Engineer: A tryptophan sits among mostly acidic residues at this site on our target, small ribosomal subunit biogenesis GTPase RsgA 1 from Vibrio vulnificus.

The target sequence is: MAKKKKLTQGQVRRVRDNQQKRLKKQADTIQWDEAMLGDSRRGLVITRFGQHADIEDAETGLIERCNLRRGIESLVSGDKVIWRKGLESMAGISGVVEAVEPRTSVLTRPDYYDGLKPVAANIDQMVIVSSVLPELSLNIIDRYLIAAETLGIEPLLVLNKIDLLQEAELATYREWLADYEKIGYKILYVSKRSGAGIAELEAQLQDRINIFVGQSGVGKSSLVNALIPELDIEEGEISELSGLGQHTTTAARLYHIPSGGNLIDSPGVREFGLWHLEPEEITKAYLEFRPYLGGCKFRDCKHADDPGCIIREAVENGEISEVRYDNYHRIIESMAENKANRQYSRNKKADL

The starting minibinder is: GDEEAHRRLERQLRIMASHLAMLYARHRRLFPEPSAEAEEIRRLYEEFMRTYEESKGQGLRELRRLYARARRLYGRTVRLLDRAFARQ

The predicted pose of the binder on its target:
């Protein structure tokens, strides 16, 4: 074998960069014809790299790098696809994505030029993480619930750090949050530190594609790292620049949770926020308001001090929680203010 | 009916009172030093508790009025407590 010459760090990087450019050009030019391909198979998009994607076969679980047929305009982590494996791999590409199955949900982020850009698809459950320290905010929880309802994603509320509570204090939180359970939301009480409730959380994640959301400091990253150790997310840090990869990789990635289920993660996915919802959409996201809709005296009722407002009457009768009603109006006011600021300064701002 | 509404409001007030009492006791333990913020938290907490005590034994009309007042006091107090706990 020939002895390798030692290169400087700059030379190694330049050689590597040039090799990568050539490999990408070859992979981008692959044209599959029918003689080169096996049968159609179902697959799951693990992640996307420009014009390529890693596809997990639904039957075997093997992951193959594929290019895309012309005409596939949108492909993201979580998409279900029809793909075909090549009889032989070509330039590191082992198959082709033929079609994308209809999505049940799509998570988007703002794009400077194009409005909303898809980042993940088919998320089944939004795990909304709060904690006892910092103290949970029902206003913030409601914002995430509105997002989940609007996107058609099942929410799961998680109260973390319960190891900081005496039993009587935990009972107070359970009673306080009981109104959310009455509405139909599931709540788990967990501690990564003590292990309390973690097995129950793991059970709720099974057979689902999950996303974790929540404010900084609630222990969201610690919970995710406990579930999927290879992610190694730093506590409290949410940034596109400090995600799981290099600065050149911002794509979402689907991970298998060793205990069962899946998680989609990326910097853009973690900074999910509410975008330009109209008041009517927010109203519909309050599940306990829905039986009252259409019952107000005036069709343009804003559910505030309006005469003949049946929702306000329900609040006064204790049928609707005052906390939920107050948060509803604060969120509508906040969205109106954020919309005005974005139009004036073109700033993209949503609190989550 | 009216009896159900009355029970619902009483339950909500009791839950708010229990929760606020727990947070206030926690705040006293973690931040025993006098401050303007601690004084405002104490004032709001005491005003909430006075409103809660006034609500006991009231008919539905008065209970609704006191409930609305208590809810505002509760929200303001929790926001200040949240801010204090975040500095821990």
């Amino acid at each position: 074998m020939a002895k390798k010459k030692k290169l400087t760090q700059g030379q190694v990087r330049r050689v590597r960069d040039n090799q990568q450019k050539r490999l990408k050009k070859q992979a981008d030019t692959i044209q599959w014809d029918e003689a080169m391909l096996g049968d159609s198979r179902r697959g799951l998009v693990i992640t996307r790299f420009g014009q390529h994607a890693d596809i997990e076969d639904a039957e075997t679980g093997l992951i193959e790098r594929c290019n895309l047929r012309r005409g596939i305009e949108s492909l993201v982590s979580g998409d279900k696809v029809i793909w075909r494996k090549g009889l032989e791999s070509m330039a590191g590409i082992s198959g082709v994505v033929e079609a994308v199955e209809p999505r049940t949900s799509v998570l988007t982020r703002p794009d400077y030029y194009d409005g909303l850009k898809p980042v993940a698809a088919n998320i089944d459950q939004m795990v909304i993480v709060s904690s006892v320290l910092p103290e949970l905010s029902l206003n913030i929880i409601d914002r995430y619930l509105i997002a989940a309802e609007t996107l058609g994603i099942e929410p799961l509320l998680v109260l973390n750090k319960i190891d900081l509570l005496q039993e009587a204090e935990l009972a107070t939180y359970r009673e306080w949050l009981a109104d959310y359970e009455k509405i139909g939301y599931k709540i788990l009480y967990v501690s990564k530190r003590s292990g309390a409730g973690i097995a129950e959380l793991e059970a709720q994640l099974q057979d689902r594609i999950n996303i974790f959301v929540g404010q900084s400091g609630v222990g969201k990253s610690s919970l995710v790292n406990a579930l999927i150790p290879e992610l190694d997310i730093e506590e409290g840090e949410i940034s596109e620049l400090s995600g799981l990869g290099q600065h050149t990789t911002t794509a979402a990635r689907l991970y298998h949770i060793p205990s069962g289920g899946n998680l989609i993660d990326s910097p853009g996915v973690r900074e999910f926020g509410l975008w330009h919802l109209e008041p009517e959409e927010i109203t519909k996201a309050y599940l306990e308001f829905r039986p009252y809709l259409g019952g107000c005296k005036f069709r343009d009722c804003k559910h505030a001090d309006d005469p003949g407002c049946i929702i306000r009457e329900a609040v006064e009768n204790g049928e609707i929680s005052e906390v939920r009603y107050d948060n509803y109006h604060r969120i509508i006011e906040s969205m109106a203010e954020n919309k005005a600021n974005r139009q004036y300064s073109r700033n993209k701002k949503a609190d989550l | 009916g009216d009896e159900e509404a009355h029970r619902r409001l009483e339950r909500q007030l009791r839950i708010m009172a229990s929760h606020l009492a727990m947070l206030y006791a926690r705040h006293r333990r973690l931040f025993p030093e006098p401050s303007a913020e601690a004084e405002e938290i104490r004032r709001l907490y005491e005003e909430f508790m006075r409103t809660y005590e006034e609500s006991k034994g009231q008919g539905l009309r008065e209970l609704r009025r006191l409930y609305a007042r208590a809810r505002r006091l509760y929200g303001r107090t929790v926001r200040l407590l949240d801010r204090a706990f975040a500095r821990q």

Analyst: The structures are modelled, so every binding effect is a prediction rather than a measurement. That tryptophan is Trp176. Residues numbered above 88 are the target's, and the rest we discuss are the binder's. Each trial is compared with the template, the best design so far.

Engineer: How does Gln88→Phe affect the favourability of binding?

Analyst: It is predicted to go down, so the template stays. The terminal glutamine only grazes target Leu133, and with phenylalanine the binder has no reliable placement. So marginal a contact doesn't explain the decline.

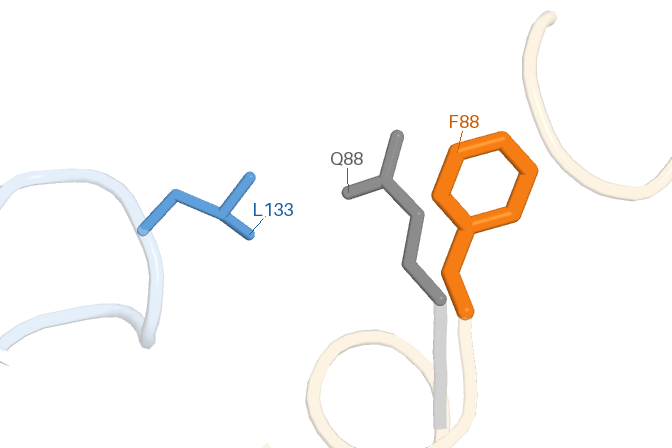
Gln88→Phe overlaid on the template's pose near target Leu133, with the old side chain gray, the new one orange and the target blue. Only one of the repeated predictions is pictured each time, with dashes for its possible hydrogen bonds; some don't hold up in repeat predictions, and the text doesn't count them.

Engineer: Is binding lost with Arg8→Asn/Arg79→Trp?

Analyst: No, it's predicted to be preserved, and the template stays. In helix 1, Arg8 gives up a salt bridge to target Glu319 and a hydrogen bond to Asn317's backbone, while asparagine rests against Gly318. In helix 3, Arg79 lies near the like-charged Arg330, and tryptophan finds no steady partner. The pose shifts, separating Met22 from Thr172 and Arg64 from Asn317. Relieved repulsion may offset these losses.

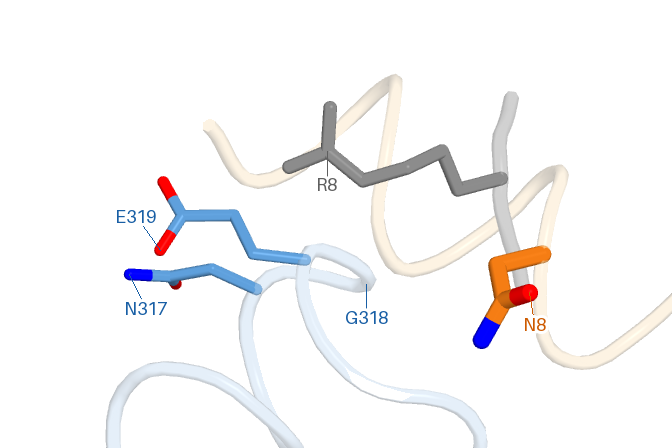
Arg8→Asn beside target Asn317, Gly318 and Glu319.

Engineer: What's the effect of Arg11→Tyr/Arg26→Lys?

Analyst: Positive, by a large predicted margin, and both edits enter the template. In helix 1, Tyr11 replaces a salt bridge to target Asp179 with a hydrogen bond and packing. Position 26 trades a hydrogen bond to Val132's backbone for contact with Glu135. Elsewhere, His19 meets Leu138, Arg29 pairs with Glu135, and Arg79's repulsion from Arg330 eases, though Gln12 loses Asp179 and Leu23 loses Glu135. The helix may seat better, but neither edit can take sole credit.

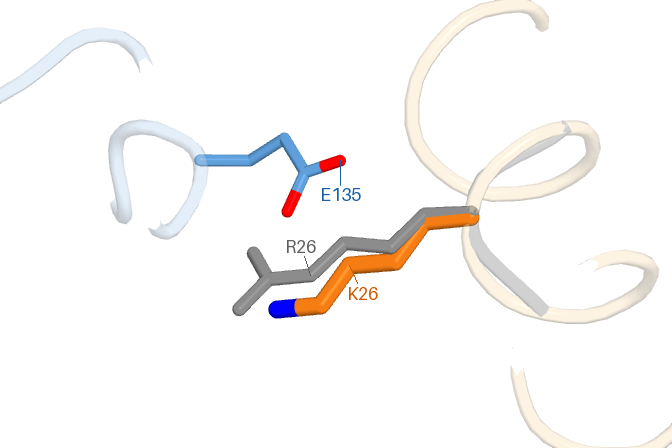
Arg26→Lys near target Glu135, with the old binder overlaid on the new pose.

Engineer: What happens to the favourability of binding with Tyr74→Ile?

Analyst: It drops steeply in the prediction, so Tyr74 stays. From helix 3, its ring lies against target Glu322, Val323 and Asp326, whereas isoleucine hardly reaches Glu322. Met16 also loses Glu322, and His19 loses Leu138. A short, branched side chain probably cannot cover this surface.

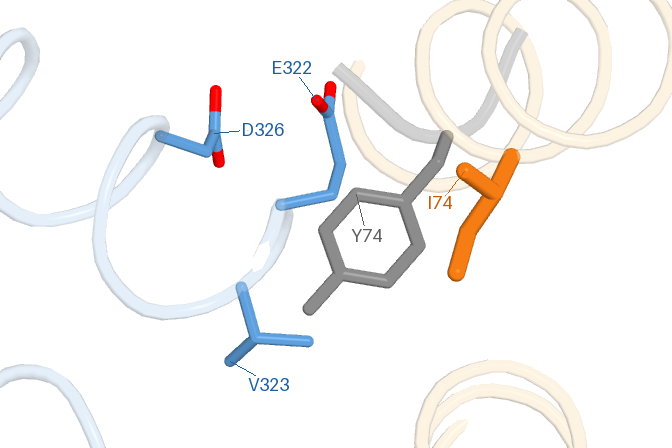
Tyr74→Ile beside target Glu322, Val323 and Asp326.

Engineer: Does Val78→Gln cost binding?

Analyst: No, predicted binding holds, and the template keeps valine. Either side chain leans from helix 3 onto target Arg330, suggesting that this contact tolerates a polar residue.

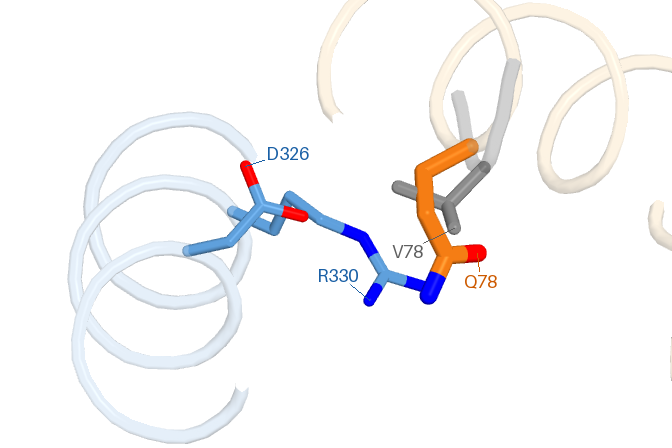
Val78→Gln near target Asp326 and Arg330.

Engineer: What's the effect of Leu9→Asn?

Analyst: Negative, and the predicted loss is large, so leucine stays. Leu9 in helix 1 rests against target Asn317, while the variant has no dependable pose. Shorter, polar asparagine may fail to supply that packing, and it also suits helices less well.

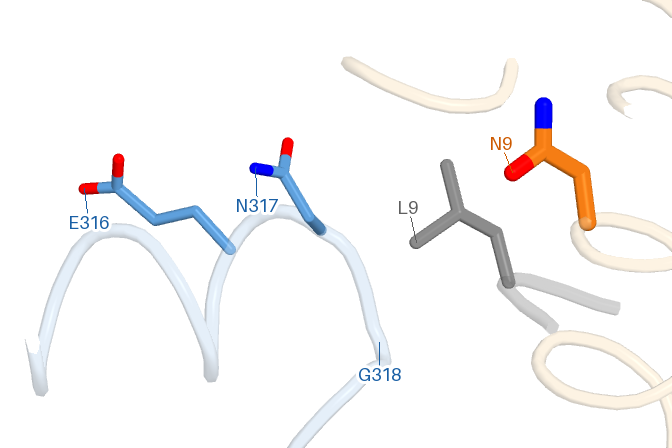
Leu9→Asn overlaid on the template's pose near target Glu316, Asn317 and Gly318.

Engineer: How does Arg71→Tyr change the favourability of binding?

Analyst: It is predicted to fall sharply, so arginine stays. Arg71 in helix 3 touches target Val315 and forms a salt bridge with Glu322. With tyrosine, the model cannot place the binder with confidence, plausibly because this acidic patch needs a positive partner.

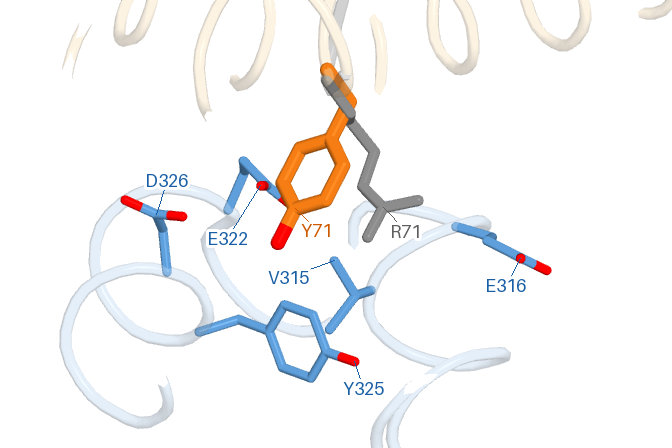
Arg71→Tyr overlaid on the template's pose near target Val315, Glu322 and Tyr325.

Engineer: Is binding lost with Arg8→Tyr/Asp82→Thr?

Analyst: Yes, predicted binding declines greatly, and neither edit is kept. The template pairs Arg8 with target Glu319, and helix 3's Asp82 with Arg330. The variant removes both charges and has no trustworthy pose. Since replacing Arg8 is tolerated in the asparagine trial, tyrosine's bulk or the loss of Asp82 may be responsible, but this trial cannot separate them.

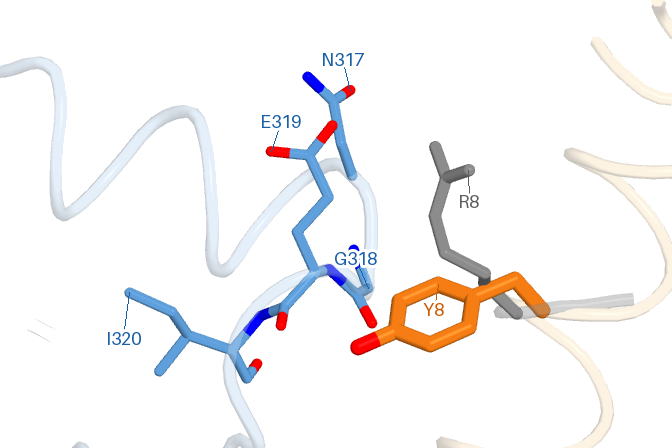
Arg8→Tyr overlaid on the template's pose near target Asn317, Gly318 and Glu319.

Engineer: What does His19→Tyr do for binding?

Analyst: Positive, as predicted binding improves, and Tyr19 joins the template. Histidine in helix 1 touches target Leu138. Tyrosine keeps that contact, hydrogen-bonds to Leu138's backbone and lies against Trp176. Gln12 regains its bond to Asp179, while Tyr74 leaves Glu322. The longer aromatic side chain seems to suit a hydrophobic patch with an accessible backbone.

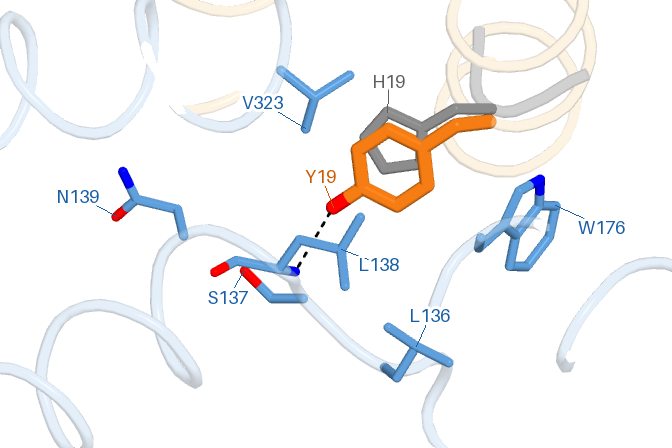
His19→Tyr among target Leu138, Asn139, Trp176 and Val323.

Engineer: How is the favourability of binding affected by Arg8→Lys?

Analyst: It is essentially unaffected in the prediction, and arginine stays. Lysine still touches target Gly318 but loses the Asn317 hydrogen bond and Glu319 salt bridge, while Tyr19 picks up Val323. Those arginine bonds appear dispensable.

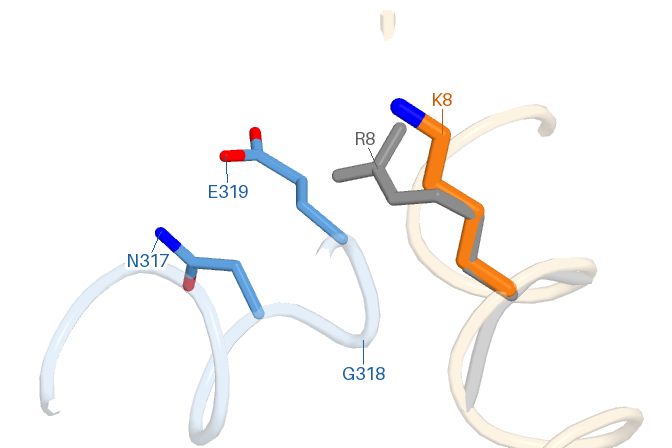
Arg8→Lys beside target Asn317, Gly318 and Glu319.

Engineer: Does binding suffer with Arg14→Lys?

Analyst: No, it's expected to hold, leaving the template unchanged. Both residues form a salt bridge from helix 1 to target Glu175, so either positive group seems adequate.

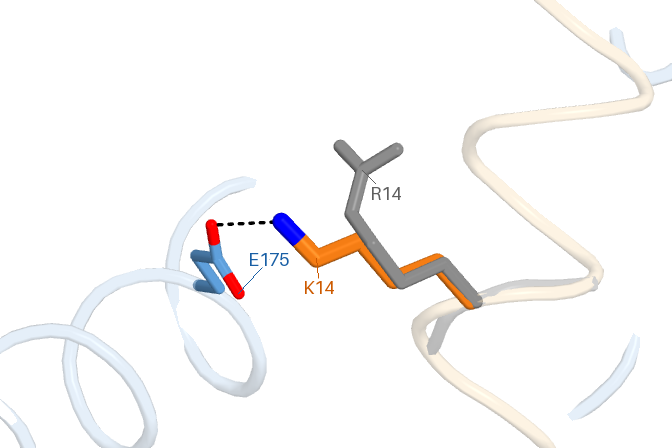
Arg14→Lys beside target Glu175.

Engineer: What's the effect of Tyr74→Phe?

Analyst: Neutral, by prediction, so tyrosine stays. Both rings cover target Val323 and Asp326, and Arg71 gains contact with Val315. Alongside the isoleucine result, this suggests that the ring matters and the hydroxyl is optional.

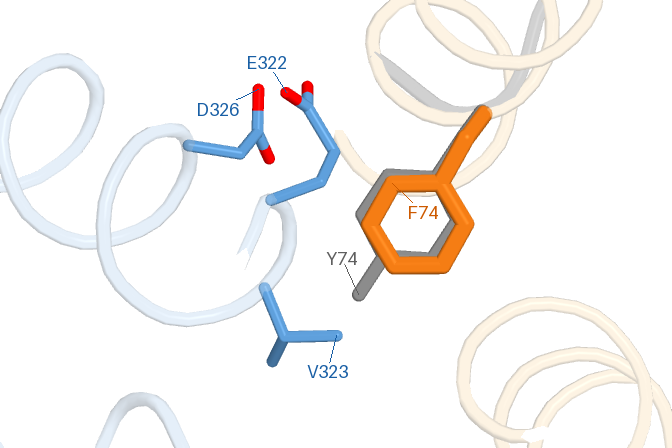
Tyr74→Phe beside target Glu322, Val323 and Asp326.

Engineer: Does Tyr11→Met make binding more or less favourable?

Analyst: Predicted binding is about the same, and the template stands. In this template Tyr11 only brushes target Glu175, Ala178 and Asp179, as does methionine. Gln12 trades Gly318 for a hydrogen bond to Glu322's backbone, and Arg14 settles against Glu175. Position 11 now looks peripheral.

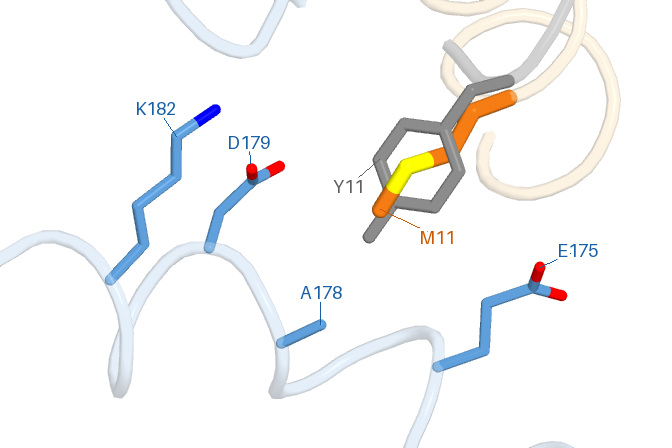
Tyr11→Met near target Glu175, Ala178 and Asp179.

Engineer: Is any binding lost with Met22→His?

Analyst: No, it's preserved in the model, and methionine stays. Both side chains reach from helix 1 to target Glu135 and Trp176. Histidine adds a hydrogen bond to Leu136's backbone, and Tyr19 gains Val323. The cost of burying a polar ring may cancel those additions.

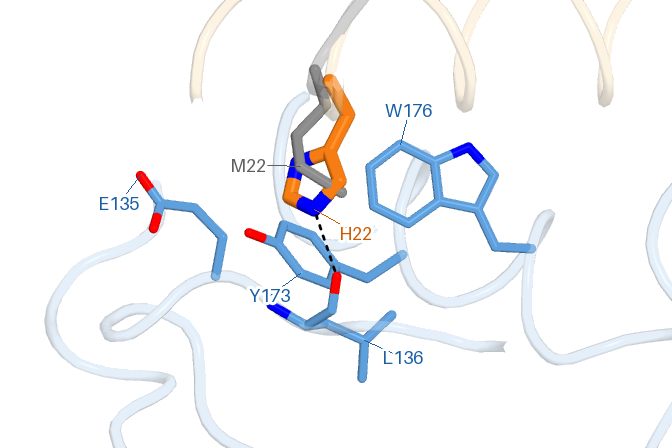
Met22→His among target Glu135, Leu136, Tyr173 and Trp176.

Engineer: What verdict describes the effect of Tyr11→Trp/Arg71→Glu?

Analyst: Negative, with a large predicted loss, so neither is kept. Tyr11's contacts are faint, whereas Arg71 pairs with target Glu322, and the variant has no convincing pose. Glutamate probably repels Glu322, which fits the Arg71→Tyr result, although tryptophan could contribute too.

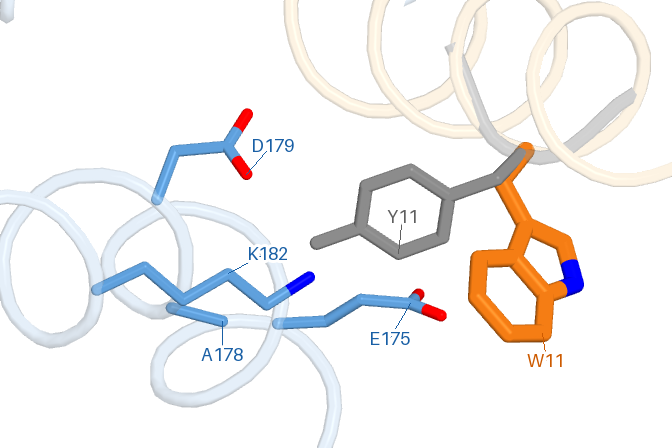
Tyr11→Trp overlaid on the template's pose near target Glu175, Ala178 and Asp179.

Engineer: Which design comes out best overall?

Analyst: The one carrying Arg11→Tyr/His19→Tyr/Arg26→Lys. It is predicted to bind far better than the start, with a confidently modelled interface.

Its sequence is: GDEEAHRRLEYQLRIMASYLAMLYAKHRRLFPEPSAEAEEIRRLYEEFMRTYEESKGQGLRELRRLYARARRLYGRTVRLLDRAFARQ

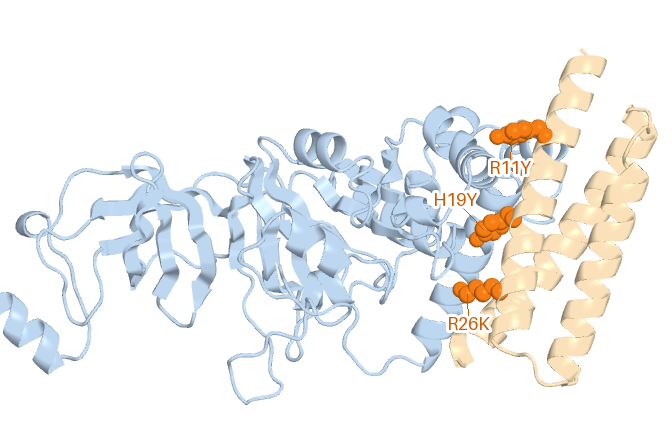
The final complex, with the target pale blue, the binder pale orange and side chains that differ from the start as orange spheres.

Engineer: What does this target want from a binder?

Analyst: The predictions favour two helices presenting aromatic rings flanked by complementary charges. On helix 1, they favour tyrosine at 19 against target Leu138 and Trp176, and leucine at 9 against Asn317. Tyr11 and Lys26 help as a pair, though methionine also serves at 11, and either arginine or lysine at 14 meets Glu175. On helix 3, they favour arginine at 71 for Glu322 and an aromatic ring at 74 over Val323 and Asp326. Positions 8, 22 and 78 allow some variation.

They argue against asparagine at 9, removing or reversing the charge at 71, isoleucine at 74, phenylalanine at 88, and tyrosine at 8 combined with threonine at 82.